# Editing a minibinder against histidyl-tRNA synthetase

The target is histidyl-tRNA synthetase from Bacilli, possibly just one domain of it.

Target sequence: MLALEEEGIELDIEENLDLFIVTMGDQADRYAVKLLNHLRHNGIKADKDYLQRKIKGQMKQADRLGAKFTIVIGDQELENNKIDVKNMTTGESETIELDALVEYFKK

Starting binder: DDEEEEEILYYIIRIAHRIIDKIFNKIEEEIKKKGNKKLFKKFKILKEYLYEIFLKFTKELIKKIKKRR

Predicted structure:
């Protein structure tokens, strides 16, 4: 436990996420795993569902983990390079390009 | 039971992915410090393969647990 923190490696399992990624389909799952690495490299606390739950179940998990924002990625979003970022507190959504996610959270 | 087992599995997979991300990010930082462009490109390719394996492994594991029920 303490030895890992001395080595400068933190196992940060936080319940308060910045972003929860809801996925629809195998292509979205493959994209989301790589997207999580990119987001986390930029200091954004993100996660996804790994249990192949339906969208409603994934949204419930996002709530349980305390996610501030959600996105839904399916084949259409990948092809169009566009997603809606939903603010879980206000219920408001904003359409952005997928590759603008890091900049969205840095503003 | 099945619900408890799924939550434990989810927790383990989340931890595993976060650990893998932290390790990959740290390795990339060290490679960048050394300025080895060839090694950096090779590591990016390896990282892509390992993420594909990770995702396939998690999906196969979940299929096994669901069939076991």
């Amino acid at each position: 436990m303490l030895a890992l923190e001395e080595e400068g490696i933190e196992l940060d399992i936080e319940e308060n996420l910045d972003l929860f990624i809801v996925t629809m389909g195998d292509q979205a799952d493959r994209y989301a795993v790589k997207l999580l690495n990119h987001l986390r490299h930029n200091g954004i606390k993100a996660d996804k569902d790994y249990l192949q739950r339906k969208i409603k179940g994934q949204m419930k998990q996002a709530d349980r983990l305390g996610a501030k924002f959600t996105i839904v990625i399916g084949d259409q979003e990948l092809e169009n390079n566009k997603i809606d970022v939903k603010n879980m507190t206000t219920g408001e959504s904003e359409t952005i390009e997928l590759d603008a996610l890091v900049e969205y959270f840095k503003k | 039971d099945d619900e408890e087992e799924e939550e434990i599995l989810y927790y383990i997979i989340r931890i595993a992915h976060r650990i893998i991300d932290k390790i990959f990010n740290k390795i990339e930082e060290e490679i960048k410090k050394k300025g080895n462009k060839k090694l950096f490109k090779k590591f990016k390719i390896l990282k892509e393969y390992l993420y594909e394996i990770f995702l396939k492994f998690t999906k196969e594991l979940i299929k096994k647990i669901k069939k076991r029920r």

Every structure and outcome here is a computer prediction, with nothing measured in the lab.

## Round 1

Will the target be bound less tightly after editing the binder's Tyr11 to Met, Ile13 to Lys and Arg18 to Glu? Yes, far less tightly, the prediction says.

In the starting design, these first-helix residues meet the target's Ile13, Tyr50 and Asp47, respectively. The variant cannot be placed reliably, so any explanation is inference: Glu18 may repel the aspartate that arginine pairs with, and Lys13 puts a charge in a hydrophobic contact. The starting design remains the current lead.

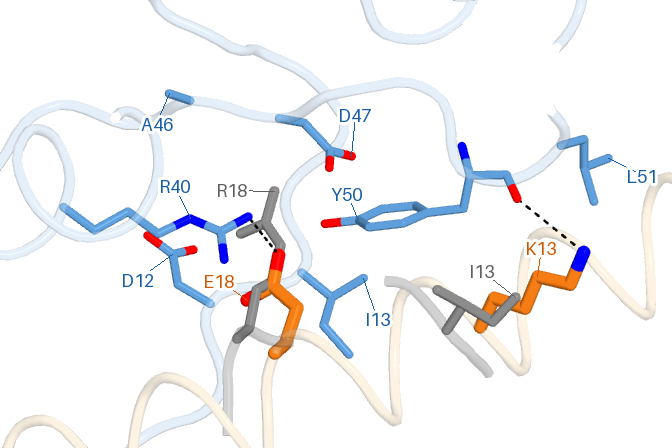
Binder edits Arg18 to Glu and Ile13 to Lys near the target's Arg40, Asp47 and Tyr50, with old side chains gray, new ones orange and target residues blue. In every panel, a dashed line is a polar contact in that particular model; a bond that most other predictions lack is treated as absent in the text.

## Round 2

What is the verdict on Glu6 to Lys, Ile19 to Phe and Leu55 to Ala? Detrimental to predicted binding, so all are dropped.

Glu6 only grazes the target and Ile19 has no lasting contact, but Leu55, on the second helix, rests against the target's Asp29, Arg30 and Val33. No dependable arrangement emerges for the variant. Alanine may be too small to cover that patch.

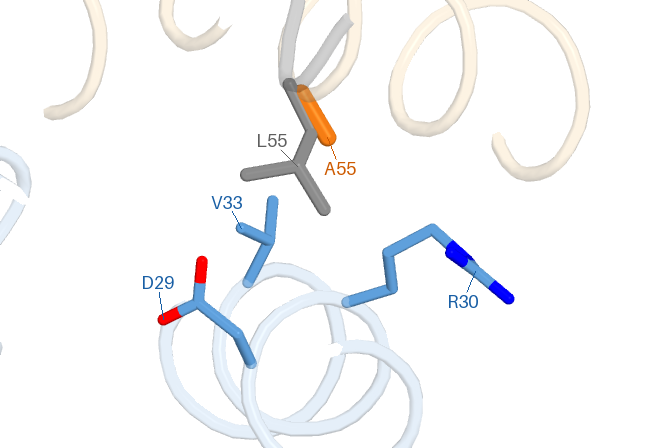
Leu55 to Ala beside the target's Asp29, Arg30 and Val33.

## Round 3

How do Lys26 to Arg and Ile62 to Glu affect binding? Predicted binding is essentially unaltered, and the current lead stays.

Binder position 26 stays clear of the interface. Glu62 leans on the target's Leu51 as isoleucine does, perhaps through its carbon stem. The binder's Lys59 loses its salt bridge to the target's Asp29 at no evident cost.

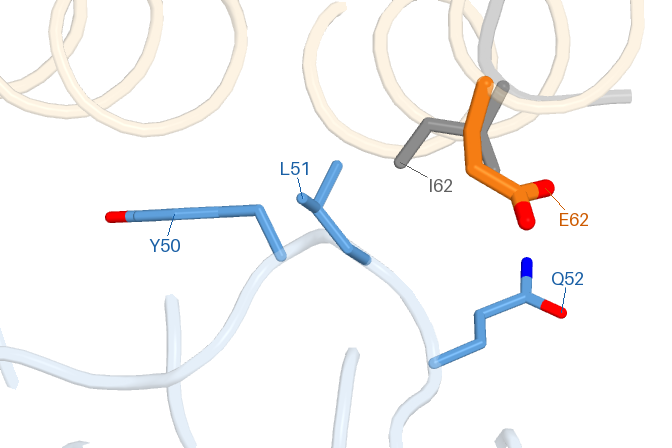
Ile62 to Glu near the target's Tyr50, Leu51 and Gln52.

## Round 4

Is the variant with Arg14 to His and Tyr51 to Ser a poorer binder than the current lead? Yes, it is predicted to be poorer and is set aside.

Arg14 forms a salt bridge with the target's Asp47 and lies against its Tyr50 and Leu65. The binder's Tyr51 covers the target's Val33 and Lys34 and hydrogen-bonds to its Asn37. The variant's placement is uncertain, but both replacements have less reach and either could be responsible.

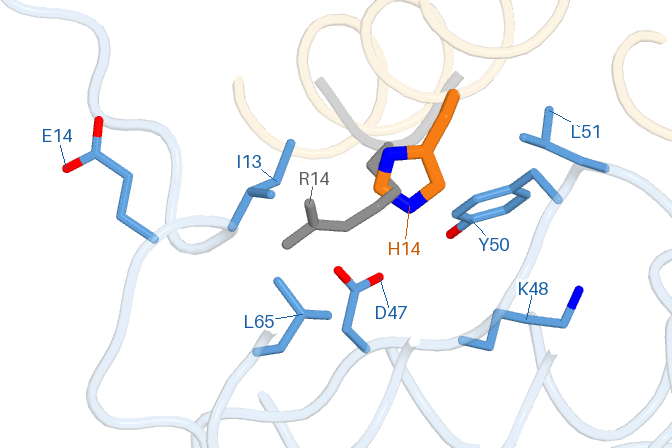
Arg14 to His among the target's Asp47, Tyr50 and Leu65.

## Round 5

Do Glu6 to Asp, Leu9 to Ala and Tyr10 to Pro strengthen binding? No, modelled binding gets weaker, and none is kept.

Tyr10 hydrogen-bonds to the backbone of the target's Lys48 and nestles among its Asp49, Tyr50, Leu51 and Gln61. Proline retains only the Leu51 contact, and binder positions 6 and 9 lose their faint touch there. Losing the ring is the likeliest cause, and proline can also distort a helix.

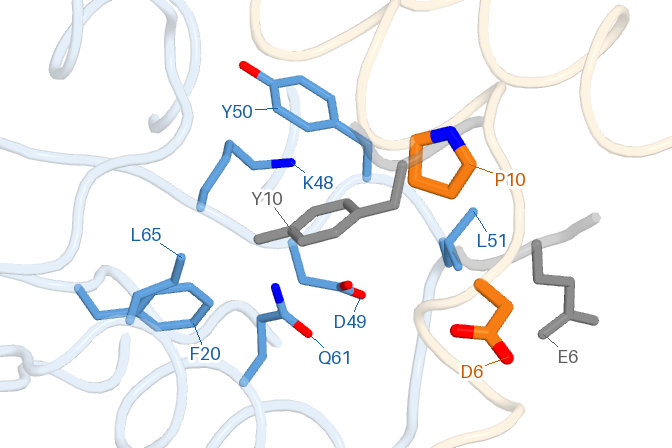
Tyr10 to Pro and Glu6 to Asp by the target's Lys48, Asp49, Tyr50 and Leu51.

## Round 6

Would Tyr11 to Phe and Leu55 to Ile tighten or loosen the grip? Neither, by the prediction, so the current lead holds.

Phe11 still meets the target's Ile13, suggesting the hydroxyl is dispensable. Ile55 keeps the target's Arg30 and Val33 but lets go of its Asp29. A similarly sized hydrophobic residue seems to serve here.

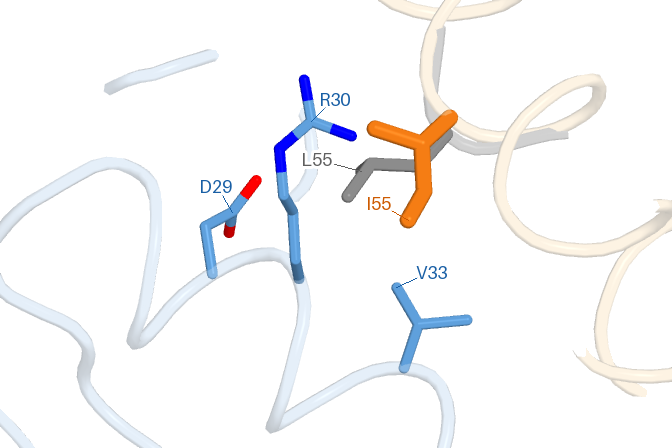
Leu55 to Ile against the target's Asp29, Arg30 and Val33.

## Round 7

Will the target be held less tightly after Lys26 to His and Glu52 to Arg? No, about equally tightly in the model, and neither edit is kept.

Binder position 26 again makes no lasting contact. Arg52 lies against the target's Arg30 as glutamate does, despite the matching charges. A new hydrogen bond from the binder's Glu29 to the target's His41 might offset some repulsion.

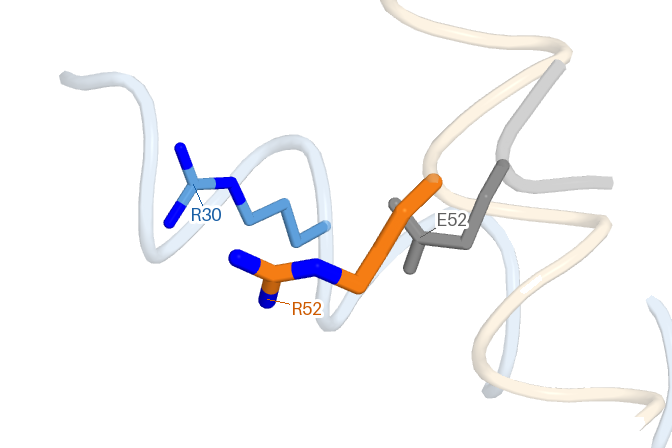
Glu52 to Arg next to the target's Arg30.

## Round 8

What is the verdict on Glu7 to Gln and Arg18 to Ile? Beneficial to predicted binding, and the pair enters the current lead.

Position 7 trades a salt bridge with the target's Arg53 for a hydrogen bond to its Gln61 and contact with its Arg64. Arg18 pairs with the target's Asp47 but sits close to its positive Arg40, whereas Ile18 merely brushes these and the target's Leu11 and Ile13. A neutral residue may suit a spot flanked by both charges, though the two edits cannot be separated.

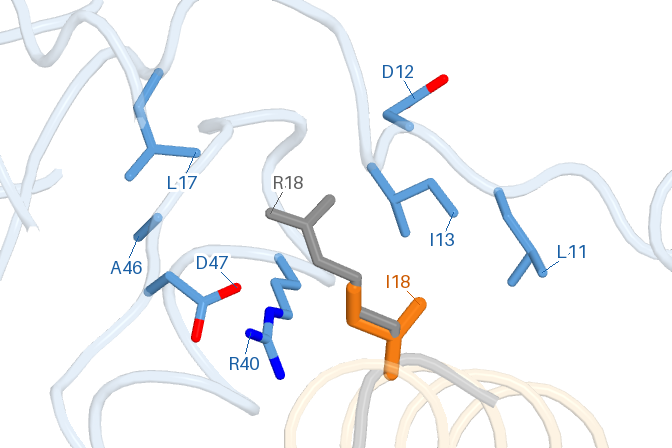
Arg18 to Ile near the target's Leu11, Ile13, Arg40 and Asp47.

## Round 9

What effect do Glu6 to Tyr, His17 to Tyr and Phe54 to Lys have? An unfavourable one: computed binding suffers, and they are discarded.

Tyr6 still touches the target's Leu51 but cannot form glutamate's salt bridge with its Arg53. Tyr17 loses histidine's hydrogen bond to the target's Tyr50 and contact with its Leu36. Lys54 abandons Tyr50 too, so a poorer fit around that ring is a plausible cause.

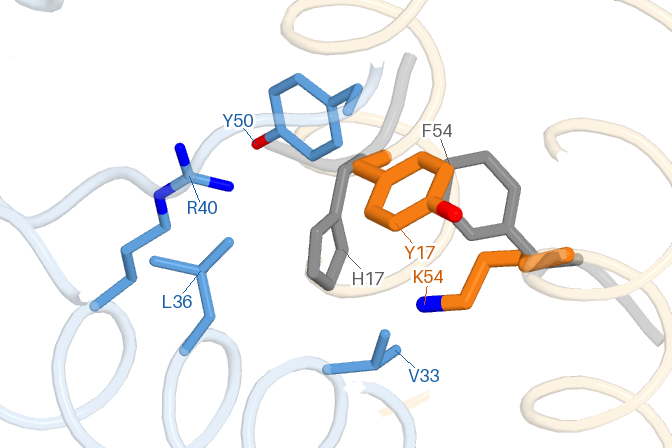
His17 to Tyr and Phe54 to Lys around the target's Val33, Leu36 and Tyr50.

## Round 10

Does Ile13 to Val make a poorer binder than the current lead? No, the prediction is for an equivalent one, and isoleucine stays.

Valine is a carbon shorter yet still reaches the target's Tyr50, so the extra carbon apparently adds little.

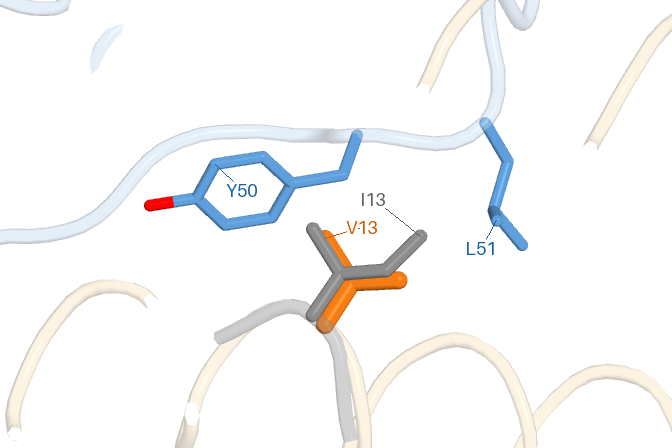
The binder's Ile13 to Val beside the target's Tyr50 and Leu51.

## Round 11

Do Glu3 to Gln and Tyr10 to Arg strengthen binding? No, it is expected to be far weaker, and both are dropped.

The edits remove Glu3's salt bridge with the target's Lys60 and the Tyr10 ring, which in the current lead also reaches the target's Leu65. The model finds no convincing way to seat this variant. Flexible, charged arginine probably fills the ring's niche poorly, though the lost acid may matter too.

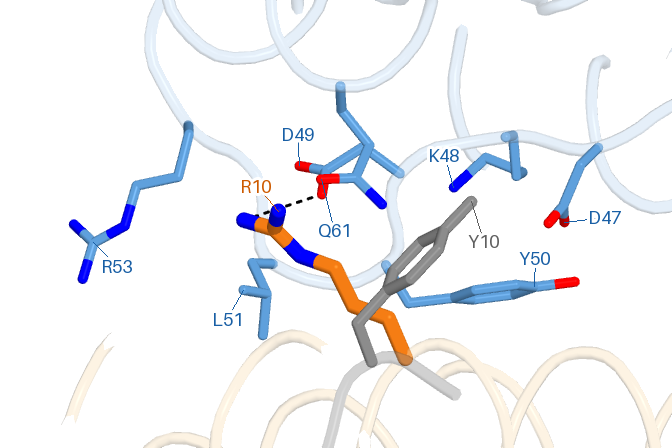
Tyr10 to Arg among the target's Lys48, Asp49, Tyr50, Leu51 and Gln61.

## Round 12

Would Glu3 to Gln with Gln7 to Phe tighten or loosen the grip? Loosen it greatly, according to the model, so the current lead is unchanged.

Neither new residue holds on to the target. Gone are the salt bridge to its Lys60, the hydrogen bond to its Gln61 and the contact with its Arg64. This polar, positive patch seems to prefer acids and hydrogen-bonding partners.

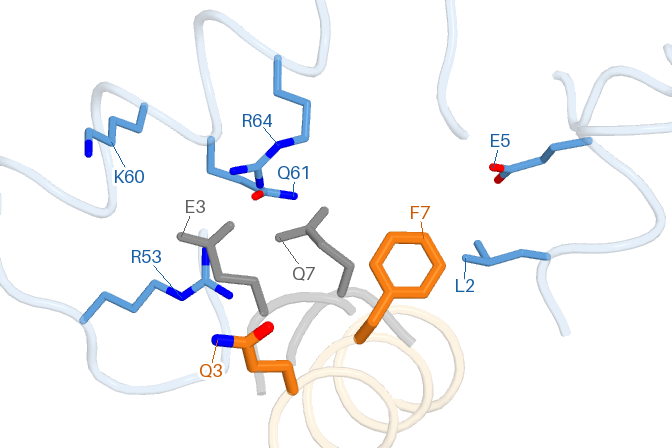
Gln7 to Phe and Glu3 to Gln near the target's Lys60, Gln61 and Arg64.

## Round 13

Will the target be bound less tightly after Arg14 to Tyr, His17 to Trp and Leu55 to Arg? Yes, far less tightly in the prediction, and none survives.

The binder shifts on the target. Tyr14 leaves the target's Asp47 for its Leu51, and Trp17 touches its Tyr50 without histidine's hydrogen bond. Arg55 gains salt bridges to the target's Asp26 and Asp29, but loses its Val33 and sits near its positive Arg30. The bulky rings may not fit the original arrangement.

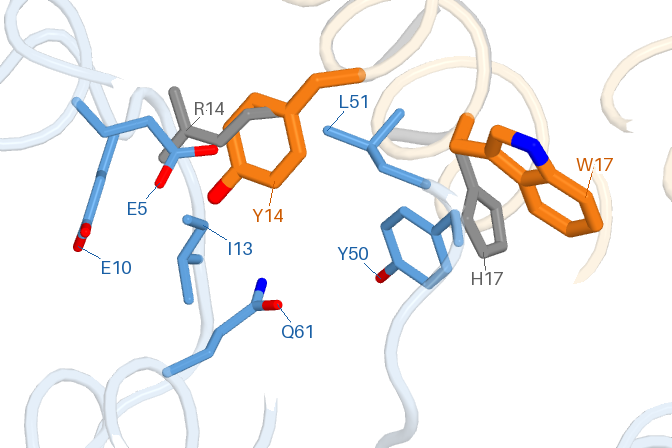
Arg14 to Tyr and His17 to Trp near the target's Ile13, Tyr50 and Leu51, with the old binder laid onto the new pose.

## Round 14

What is the verdict on Lys47 to Glu? Neutral for predicted binding, so lysine stays.

Lys47 hydrogen-bonds to the target's Asn37, while glutamate makes no lasting contact. That bond appears expendable, perhaps because other binder residues also engage Asn37.

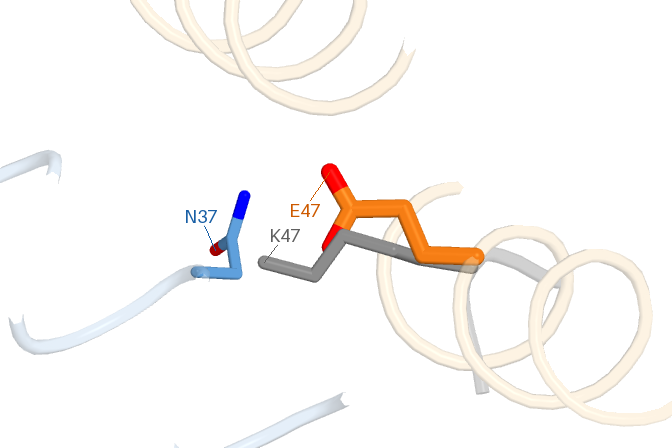
Lys47 to Glu beside the target's Asn37.

## Round 15

How do Ile62 to Val and Lys66 to Arg affect binding? Favourably: modelled binding improves, and both join the current lead.

Val62 preserves the contact with the target's Leu51. Where Lys66 only skims that residue, Arg66 hydrogen-bonds to its backbone, despite the target's positive Arg53 nearby. The bond may secure the end of the second helix, although neither edit is tested alone.

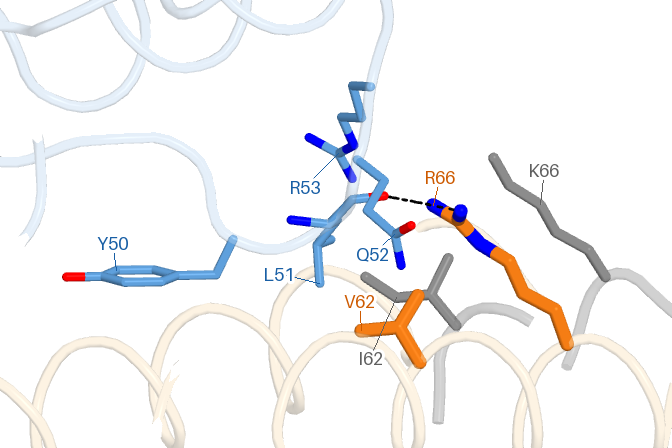
Ile62 to Val and Lys66 to Arg along the target's Leu51, Gln52 and Arg53.

## Round 16

Is the variant with Glu4 to Asp and Arg14 to Phe a poorer binder? Yes, it is predicted to be much poorer, and the current lead stands.

Position 4 stays off the target, which points toward position 14. Phenylalanine touches the target's Ile13, Asp47 and Tyr50 but cannot form the Asp47 salt bridge. The binder's Tyr10 also switches its hydrogen bond from the target's Lys48 backbone to Asp47, suggesting that arginine helps organise its neighbours.

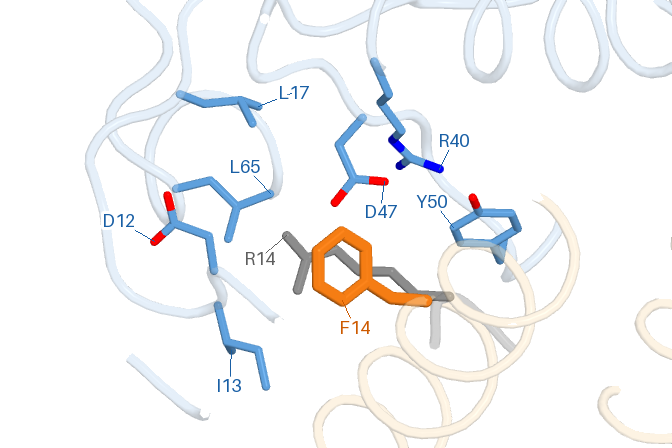
Arg14 to Phe by the target's Ile13, Asp47 and Tyr50.

## Round 17

Does editing the binder's Glu29 to Asp strengthen binding? Yes, the prediction strengthens, and this becomes the current lead.

Glutamate hardly reaches the target's His41, while aspartate hydrogen-bonds to it. As the only edit, it earns the credit. Glutamate makes such a bond in round 7 without a net gain, so the shorter, less flexible side chain may simply hold it more easily.

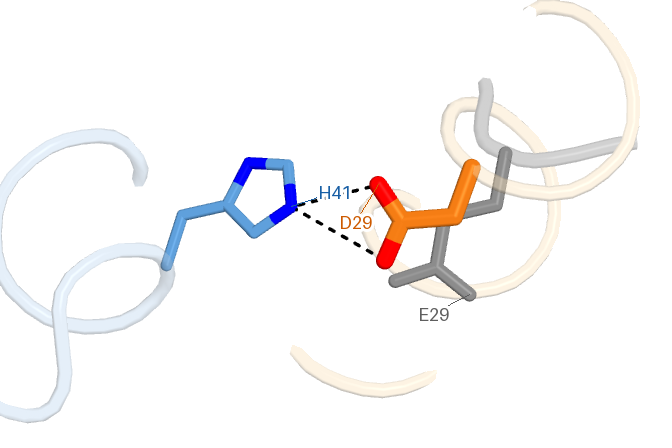
The binder's Glu29 to Asp beside the target's His41.

## Round 18

Would Arg14 to Phe and Asp21 to Tyr tighten or loosen the grip? Loosen it sharply, the model predicts, and both are left behind.

Phe14 again forfeits the salt bridge to the target's Asp47, and the binder's Tyr10 switches partners as before. Tyr21 reaches the backbone of the target's His41 but gives up aspartate's hydrogen bond to its Asn37 and salt bridge to its Arg40. The new contacts apparently cannot replace the charge pairs.

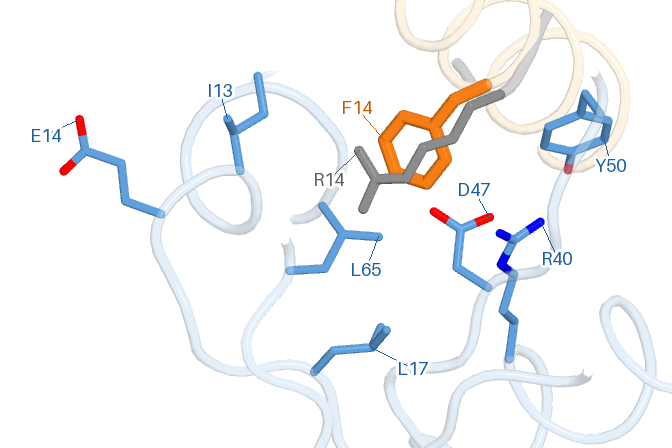
Arg14 to Phe near the target's Arg40, Asp47 and Leu65.

## Round 19

Will the target be bound less tightly after Glu6 to Asp, Lys44 to Leu and Tyr51 to Leu? No, more tightly by prediction, and all three are carried forward.

Asp6 swaps a salt bridge with the target's Arg53 for contact with its Leu51, and position 44 stays off the interface. The binder's new Leu51 still touches the target's Asn37 but loses the hydrogen bond and the contact with its Val33. Elsewhere, the binder's Asn25 gains a bond to that Asn37's backbone and Glu28 meets the target's His41, while His17 loses its bond to the target's Tyr50. These mixed changes do not clearly explain the gain.

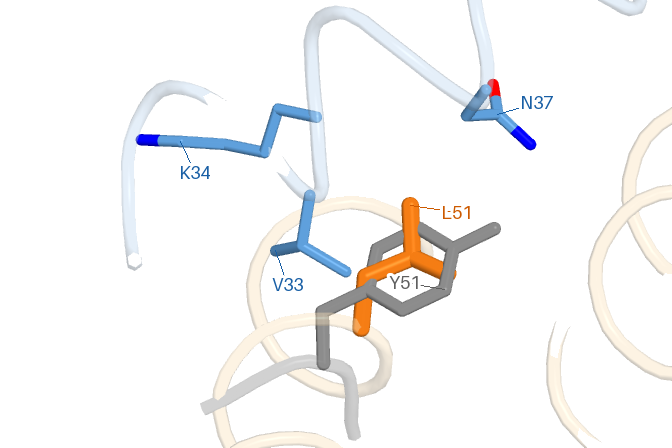
Tyr51 to Leu beside the target's Val33, Lys34 and Asn37.

## What this target wants

The round 19 design is the best overall, predicted to bind far better than the start, with a confidently modelled interface. It carries Asp6, Gln7, Ile18, Asp29, Leu44, Leu51, Val62 and Arg66.

Final binder: DDEEEDQILYYIIRIAHIIIDKIFNKIEDEIKKKGNKKLFKKFLILKEYLLEIFLKFTKELVKKIRKRR

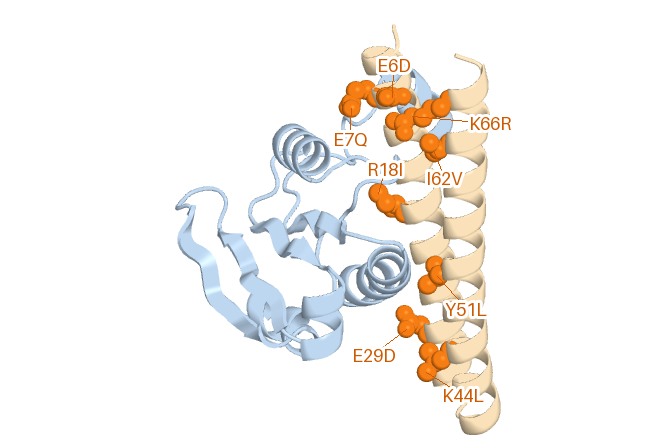
The whole final complex, with the target pale blue, the binder pale orange and side chains that differ from the start as orange spheres.

On the binder's first helix, the predictions favor Tyr10 against the target's Lys48 to Leu51 loop, Arg14 paired with its Asp47, and a modest hydrophobic residue at 13 and histidine at 17 against its Tyr50. They favor polar partners on either side: Glu3 and Gln7 for the target's patch around Gln61 and Arg64, Asp21 for its Asn37 and Arg40, and Asp29 for its His41. Uncharged isoleucine suits binder position 18.

On the second helix, they favor leucine at 51, leucine or isoleucine at 55 over the target's Val33, and Val62 with Arg66 at the target's Leu51. Binder positions 26, 47 and 52 tolerate the changes tried.

They disfavor replacing Tyr10, putting rings at 7, 14 or 21, enlarging His17, neutralising Glu3, and placing alanine or arginine at 55. These warnings all come from combined edits, with the most consistent evidence for keeping Arg14.